The starting design was a 72-residue minibinder against the copper homeostasis protein CutC homolog from Clostridium, possibly a single domain of that protein.

Target sequence: MTIFEACVGNYNEAVLAAEKGANRIELCDNLMEDGTTPSYGTIKKTVEKLDIPVRVIIRPRGGNFTYTKEELEIMKYDVQLCKDLGDHGVVIGAIKDAKLDKEII

Starting binder sequence: MYEARLSDGRVITLRLDLDDDDLVVTFREAEDGGRIRWTAEGPYRDRDDALRKARDALSKLYGGQEVEIVEV

A model of the two together, with the target as the first chain:
Amino acid sequence: MTIFEACVGNYNEAVLAAEKGANRIELCDNLMEDGTTPSYGTIKKTVEKLDIPVRVIIRPRGGNFTYTKEELEIMKYDVQLCKDLGDHGVVIGAIKDAKLDKEII
Amino acid sequence: MYEARLSDGRVITLRLDLDDDDLVVTFREAEDGGRIRWTAEGPYRDRDDALRKARDALSKLYGGQEVEIVEV
């Protein structure tokens, strides 16, 4: 069965994509930067509204994937927020640092 | 590379790529400069199967319009 995923940049776009037939959402902010971590409120509201899987990007900024220690700490906090929402069906989608991916997820 | 030609005159570019030996179809919506990206993952039997399913998905996405897929 085909998985039909929409990469969207906010709550409203996620809702519209689901209405248009998406089976999964990749939830981002700042699509012009190829997506960054959306706000907690965006994540929470979206997963409360939708009954399809929501994958959340973990990416603190645009640009390359060579993060400073401080940026890695930001990503760790954002991963923890997503884990805390795990009972609501949030799944961590994309993490663009293999070391962090291995240590946290 | 392919084009999906909607009956209302809009044209959507489709990419058909291999991702670890699986065919994946990717396209962007016609609206808002292609802001929203869609990915349709198989399984597909072959390229023709992927294109037929992409046509059907685009028809559904755009209100049941007839859609013609052409290679460009």
């Amino acid at each position: 069965m085909t998985i039909f995923e929409a990469c969207v940049g906010n709550y409203n776009e996620a809702v519209l994509a689901a209405e248009k037939g998406a089976n999964r959402i990749e939830l981002c902010d700042n699509l012009m930067e190829d997506g960054t971590t959306p706000s907690y409120g965006t994540i929470k509201k979206t997963v409360e509204k939708l009954d399809i899987p929501v994958r959340v990007i973990i990416r603190p900024r645009g640009g390359n994937f060579t993060y400073t220690k401080e940026e890695l700490e930001i990503m760790k906090y954002d991963v923890q927020l997503c884990k805390d929402l795990g009972d609501h069906g949030v799944v961590i989608g994309a993490i663009k640092d293999a070391k962090l991916d291995k240590e946290i997820i | 590379m392919y084009e999906a030609r909607l009956s209302d005159g809009r044209v959507i570019t489709l990419r058909l790529d291999l991702d670890d030996d699986d065919l994946v179809v990717t396209f962007r919506e016609a609206e808002d400069g292609g802001r929203i990206r869609w990915t349709a993952e198989g399984p597909y039997r072959d390229r023709d199967d992927a294109l037929r399913k992409a046509r059907d998905a685009l028809s559904k996405l755009y209100g049941g319009q007839e859609v013609e897929i052409v290679e460009v």

All structures and effects on binding were computed, not measured. The binder's fourth strand lay alongside a target strand, with Arg37, Thr39 and Glu41 making backbone hydrogen bonds to target Cys7, Glu5 and Ile3. Binder Trp38 nestled among target Phe4, Ala6, Ala17, Lys20 and Ala22, while binder Phe27, Ala40 and Ala57 also met Phe4. Salt bridges joined binder Glu29, Arg35, Arg37 and Glu41 to target Lys20, Glu13, Glu26 and Arg24, respectively.

Each step made substitutions in the parent, the best design up to that point, and only an improvement replaced it.

## Step 1: F27Y/R35N/I36A

In the parent, Phe27 touched target Phe4, Arg35 met target Glu13 and Leu31, and Ile36 lay against target Val8 and Glu13. The predicted outcome for binding was a large decline. The variant could not be placed reliably, perhaps because it gave up both a charge and nonpolar bulk.

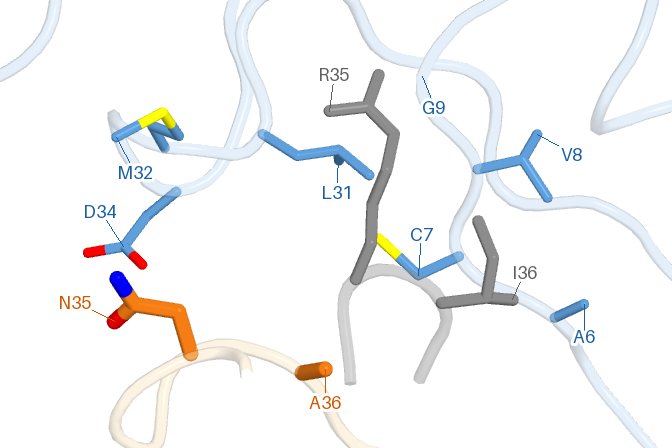
I36A and R35N near target Val8 and Leu31, overlaid on the parent's pose, with old side chains gray, new ones orange and target residues blue. The close-ups each come from a single predicted structure, whose polar contacts are dashed; some don't hold up in repeat predictions, and the text doesn't count them.

## Step 2: G34H/L61M

Binder Gly34, in a loop, had no stable contact, and helical Leu61 rested on target Lys20. In the prediction, this pair seemed to hurt binding. His34 reached target Glu13 and Leu16, but Met61 only grazed Lys20. Binder Arg35 left target Leu31 and traded its Glu13 salt bridge for a backbone hydrogen bond, possibly a poor exchange.

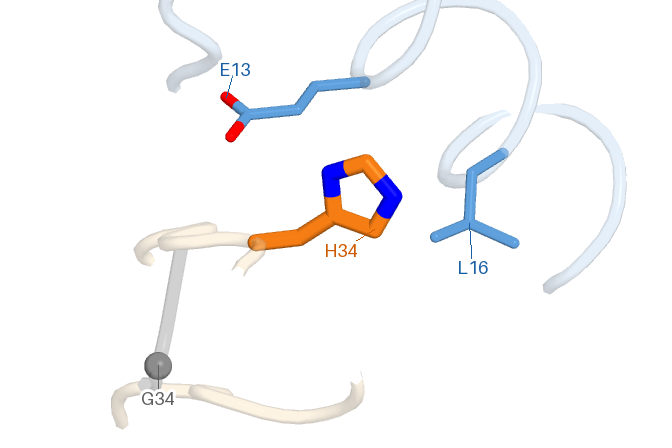
G34H beside target Glu13 and Leu16, with the parent overlaid on the new pose.

## Step 3: E31D/G34H

Neither Glu31 nor Gly34 in the binder's loop had a steady partner. The substitutions made the modelled binding far worse. Asp31 stayed free and His34 touched target Leu16, while binder Arg35 again lost its salt bridge to target Glu13, a plausible source of the decline.

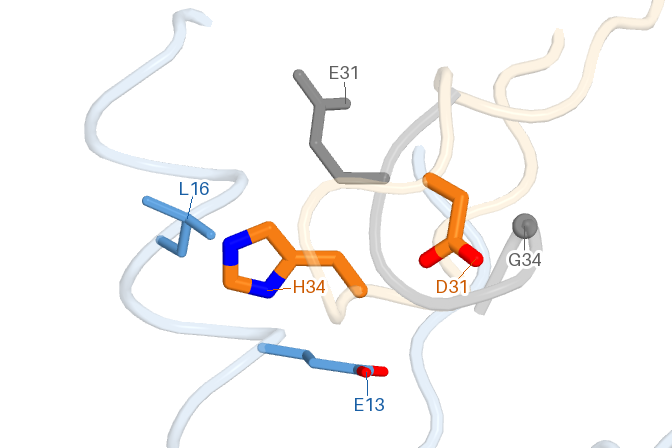
G34H and E31D with target Glu13 and Leu16, the parent overlaid on the new pose.

## Step 4: R35V/R37L

These binder arginines paired with target Glu13 and Glu26, and Arg37 also held target Cys7. Swapped into the parent, the nonpolar replacements severely impaired predicted binding. No dependable binding mode emerged. Neither valine nor leucine can form a salt bridge, so lost charge pairing was a likely cause.

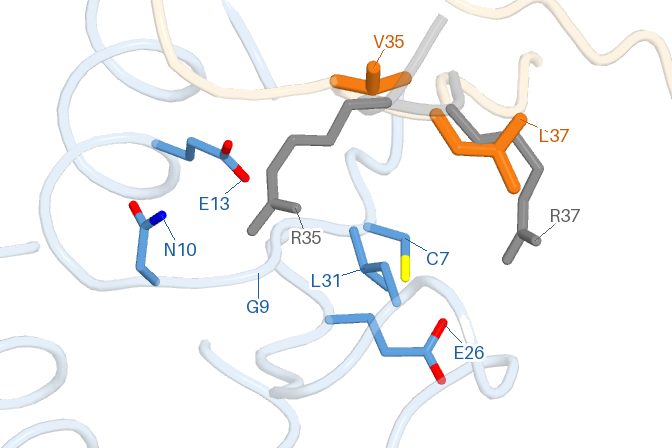
R35V and R37L with target Cys7, Glu13 and Glu26.

## Step 5: G34H/I69V

Binder Gly34 and Ile69, the latter in the fifth strand, both lacked lasting target contacts. The computed result was a large regression from the parent. His34 hydrogen-bonded to target Glu13 and touched Leu16, yet binder Arg35 lost its salt bridge once more. The histidine's contacts apparently could not make up for disturbing its neighbour.

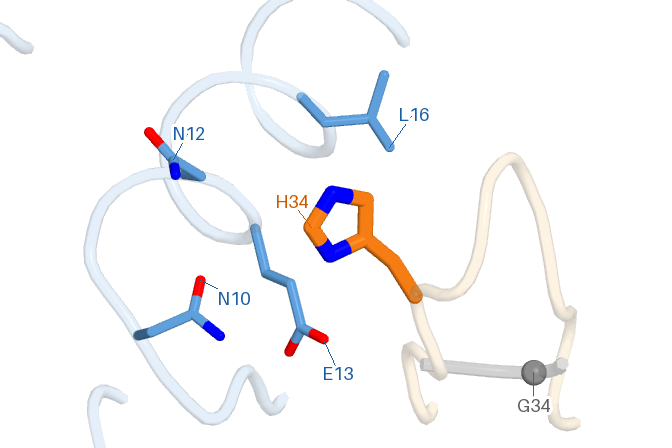
G34H near target Glu13 and Leu16, with the parent superimposed on the new pose.

## Step 6: G34S/L61M

The parent's Gly34 was free of the target, and its Leu61 leaned on target Lys20. After these substitutions, the binder was expected to hold on much more loosely. Ser34 found no partner, Met61 scarcely reached Lys20, and binder Arg35 lost its bridge to target Glu13. Glycine permits backbone angles that other residues disfavor, which this loop may have needed.

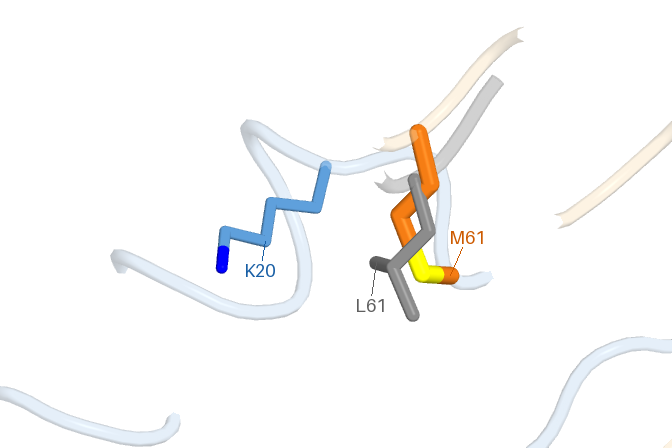
L61M beside target Lys20.

## Step 7: I36L/R37N

Binder Ile36 covered target Val8 and Glu13, while Arg37 engaged target Cys7 and Glu26. The outcome was a steep decline in predicted binding, with no trustworthy placement. Leucine branches differently from isoleucine, and asparagine lacks arginine's reach and charge; either difference could have unsettled the strand pairing.

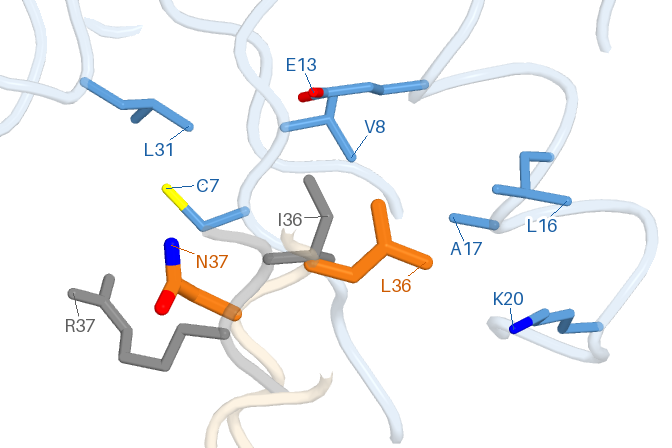
I36L and R37N with target Cys7, Val8 and Glu13.

## Step 8: F27Q/R37K

Binder Phe27 sat against target Phe4, and Arg37 lay over target Cys7 while bridging to Glu26. The pair seemed to hurt modelled binding badly, leaving the binder's position uncertain. Lysine preserved the charge, so the lost aromatic ring or arginine's particular geometry may have mattered.

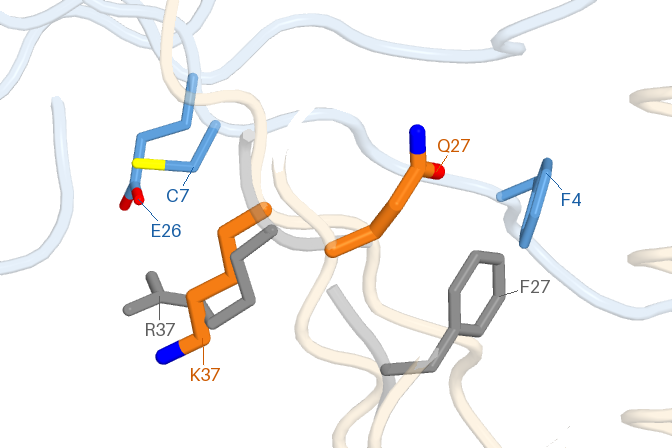
R37K and F27Q with target Phe4, Cys7 and Glu26.

## Step 9: E31D/Y44F/A54V

Binder Tyr44 brushed target Thr2, whereas Glu31 and helical Ala54 had no steady contacts. The variant was predicted to bind better and became the parent. Asp31 formed a salt bridge with target Lys20, Phe44 settled onto target Thr2, and Val54 just reached target Phe4. Added charge pairing and closer packing could both have helped, but their shares were not separable.

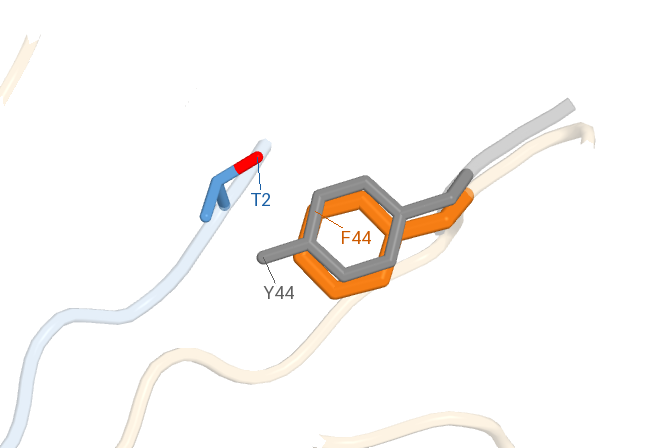
Y44F beside target Thr2.

## Step 10: A57L/L61R

On the binder's helix, Ala57 touched target Phe4 and Leu61 now only skimmed target Lys20. The replacements greatly impaired computed binding, and no reliable complex resulted. Leucine may have crowded Phe4, and arginine may have been repelled by Lys20.

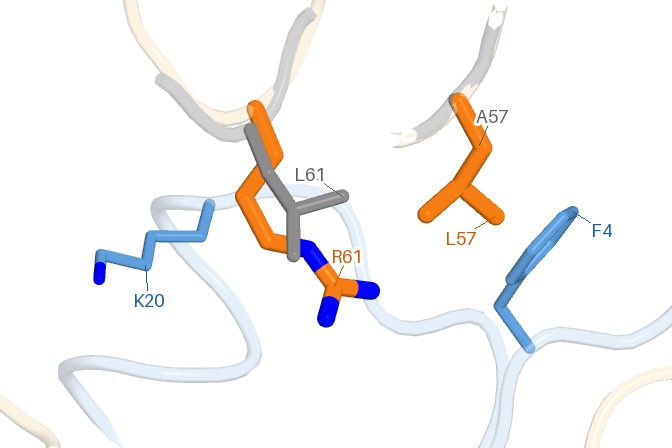
A57L and L61R near target Phe4 and Lys20, overlaid on the parent's pose.

## Step 11: R35K/V54A

Binder Arg35 bridged to target Glu13 and touched Leu31, while Val54 grazed target Phe4. The prediction showed a large regression. Lys35 made only glancing contacts, Ala54 made no steady ones, and binder Asp31 lost its bridge to target Lys20. Positive charge alone may have been insufficient at position 35, though the reversion at 54 could also have contributed.

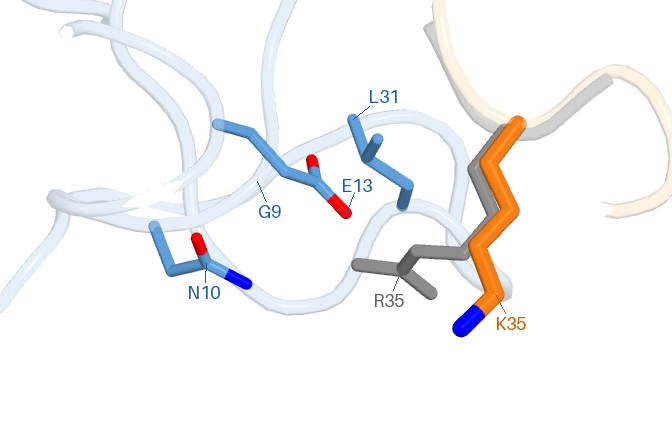
R35K with target Glu13 and Leu31.

## Step 12: I36P/R37N/F44H

In this parent, Ile36 met target Val8 and Glu13, Arg37 paired with the backbone of target Cys7, and Phe44 covered target Thr2. Afterwards, the binder was predicted to hold on far more loosely, in no well-defined position. Proline restricts the backbone and might have distorted the entry to the pairing strand, although the other substitutions were also suspects.

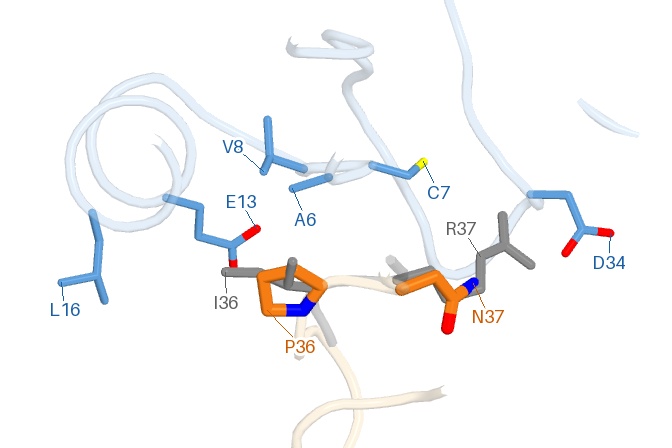
I36P and R37N near target Cys7, Val8 and Glu13.

## Step 13: D31E/A40K/F44W

Binder Asp31, Ala40 and Phe44 contacted target Lys20, Phe4 and Thr2, respectively. The modelled outcome was a large decline. The binder shifted, with Glu31 making no salt bridge and Trp44 hardly reaching Thr2. Lys40 still touched Phe4, but fitting a long, charged side chain there may have forced the movement.

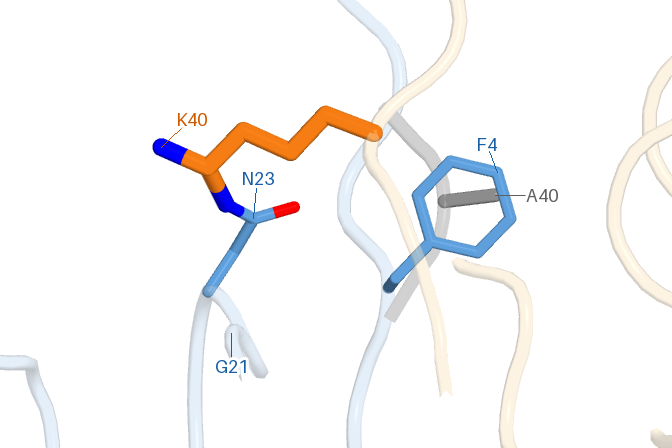
A40K with target Phe4, Gly21 and Asn23, the parent overlaid on the new pose.

## Step 14: D21G/Y62H

Of these two binder loop residues, Asp21 had no stable contact and Tyr62 lightly touched target Lys20. The pair seemed to help predicted binding and was carried forward. Neither new residue contacted the target steadily. Elsewhere, binder Phe27, Arg35 and Ile36 gained packing against target Phe4, Glu13 and Ala6, and binder Asp32 no longer sat near the like charge of Glu13. Some packing on target Leu31 and Thr2 was lost. The benefit appeared indirect, and the contacts did not reveal its origin.

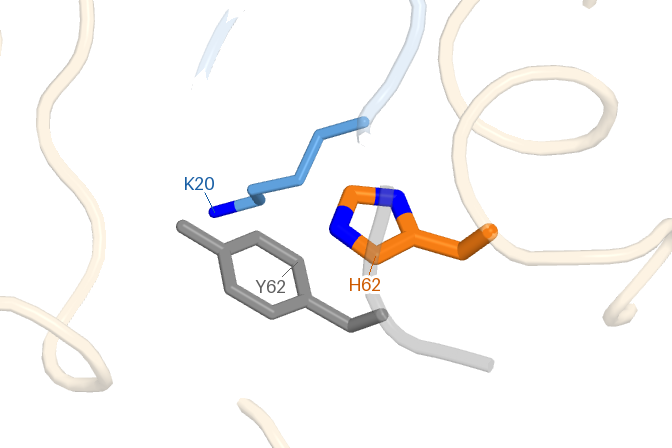
Y62H near target Lys20.

## Step 15: R37Y/A40I

Binder Arg37 lay on target Cys7 and bridged to Glu26, while Ala40 met target Phe4. Placed in the new parent, these substitutions strongly impaired predicted binding. Tyr37 kept the backbone hydrogen bond but lost the packing and salt bridge, and Ile40 still touched Phe4. This suggested that position 37 supplied more than its backbone, though extra bulk at 40 may also have been costly.

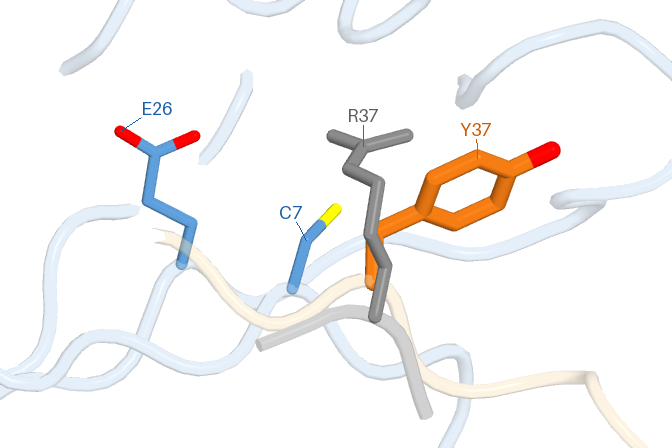
R37Y with target Cys7 and Glu26.

## Step 16: I36L/F44S/L61Y

Binder Ile36 touched target Ala6, Val8 and Glu13, Phe44 brushed target Thr2, and Leu61 met target Phe4 and Gly21. The computed result was a major regression. In a shifted pose, Leu36 moved to target Ala17, Ser44 made a backbone hydrogen bond with Thr2, and Tyr61 lost contact. The salt bridge to target Glu13 and backbone pairing with target Cys7 both broke, probably outweighing the new bond.

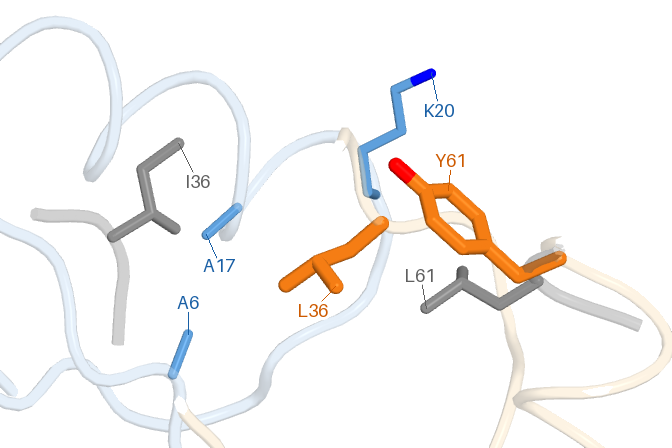
I36L and L61Y with target Ala6, Ala17 and Lys20, the parent overlaid on the new pose.

## Step 17: E29D/R52A

Binder Glu29 paired with target Lys20, while helical Arg52 had no steady target partner. After the change, the binder was expected to grip much more loosely. The shorter Asp29 lost Lys20, as did binder Asp31, although binder Asp32 took up a bridge. Reach may have mattered at position 29, but an effect of R52A within the binder could not be excluded.

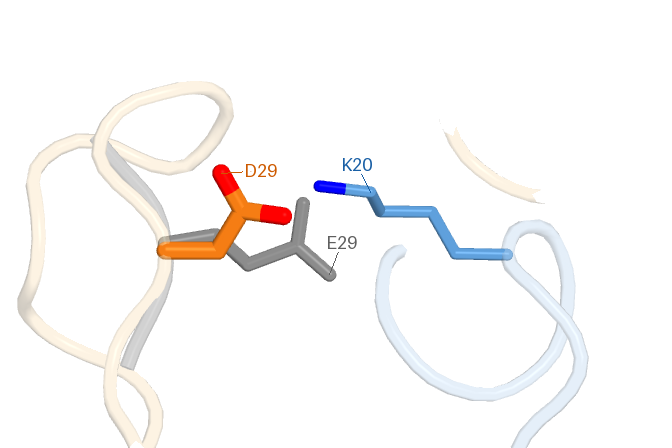
E29D near target Lys20.

## Step 18: W38F/A57S/L58V

Binder Trp38 spanned the target's strand and helix, Ala57 touched target Thr2 and Phe4, and Leu58 also met Phe4. The predicted outcome was a large decline. Phe38 retained only target Ala6, Ser57 kept Phe4, and Val58 fell out of contact. The smaller side chains at 38 and 58 probably left the nonpolar centre underfilled.

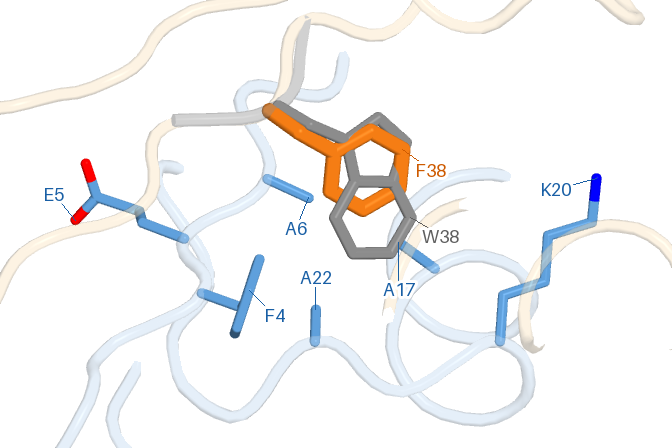
W38F among target Phe4, Ala6, Ala17, Lys20 and Ala22.

## The resulting design

The best design came from step 14 and carried D21G/E31D/Y44F/A54V/Y62H. It was predicted to bind far better than the starting design, with a confidently modelled interface.

Final binder sequence: MYEARLSDGRVITLRLDLDDGDLVVTFREADDGGRIRWTAEGPFRDRDDALRKVRDALSKLHGGQEVEIVEV

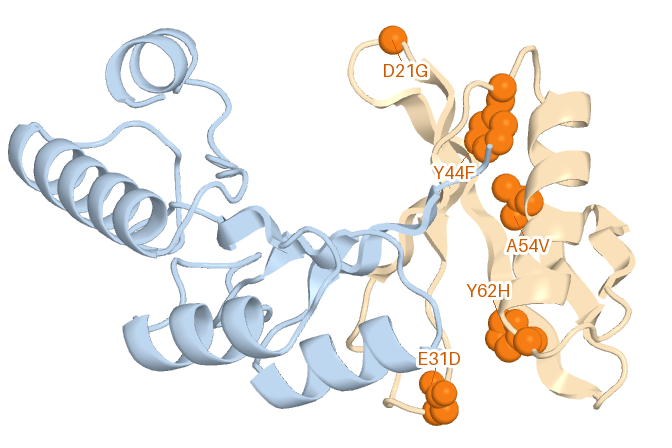
The final complex, with the target pale blue, the binder pale orange and side chains that differ from the start as orange spheres.

The predictions favor a binder whose positions 37, 39 and 41 pair with the target's strand from Ile3 to Cys7. Beside that pairing, they favor a large aromatic, Trp38, reaching from the target's strand to its helix, and a β-branched Ile36 against target Ala6 and Val8. Target Phe4 is best surrounded by nonpolar binder residues: Phe27, Leu58 and Leu61, with small alanines at 40 and 57.

Around this centre, the preferred charges are binder arginines at 35 and 37 for target Glu13 and Glu26, binder Glu29 and Asp31 for target Lys20, and binder Glu41, never varied, for target Arg24.

Because substitutions always came in groups, each preference is an inference. Taken together, the predictions argue against replacing binder Gly34, exchanging either interface arginine even for lysine, shortening Glu29, shrinking Trp38 or Leu58, or putting bulk or charge at positions 40 and 57.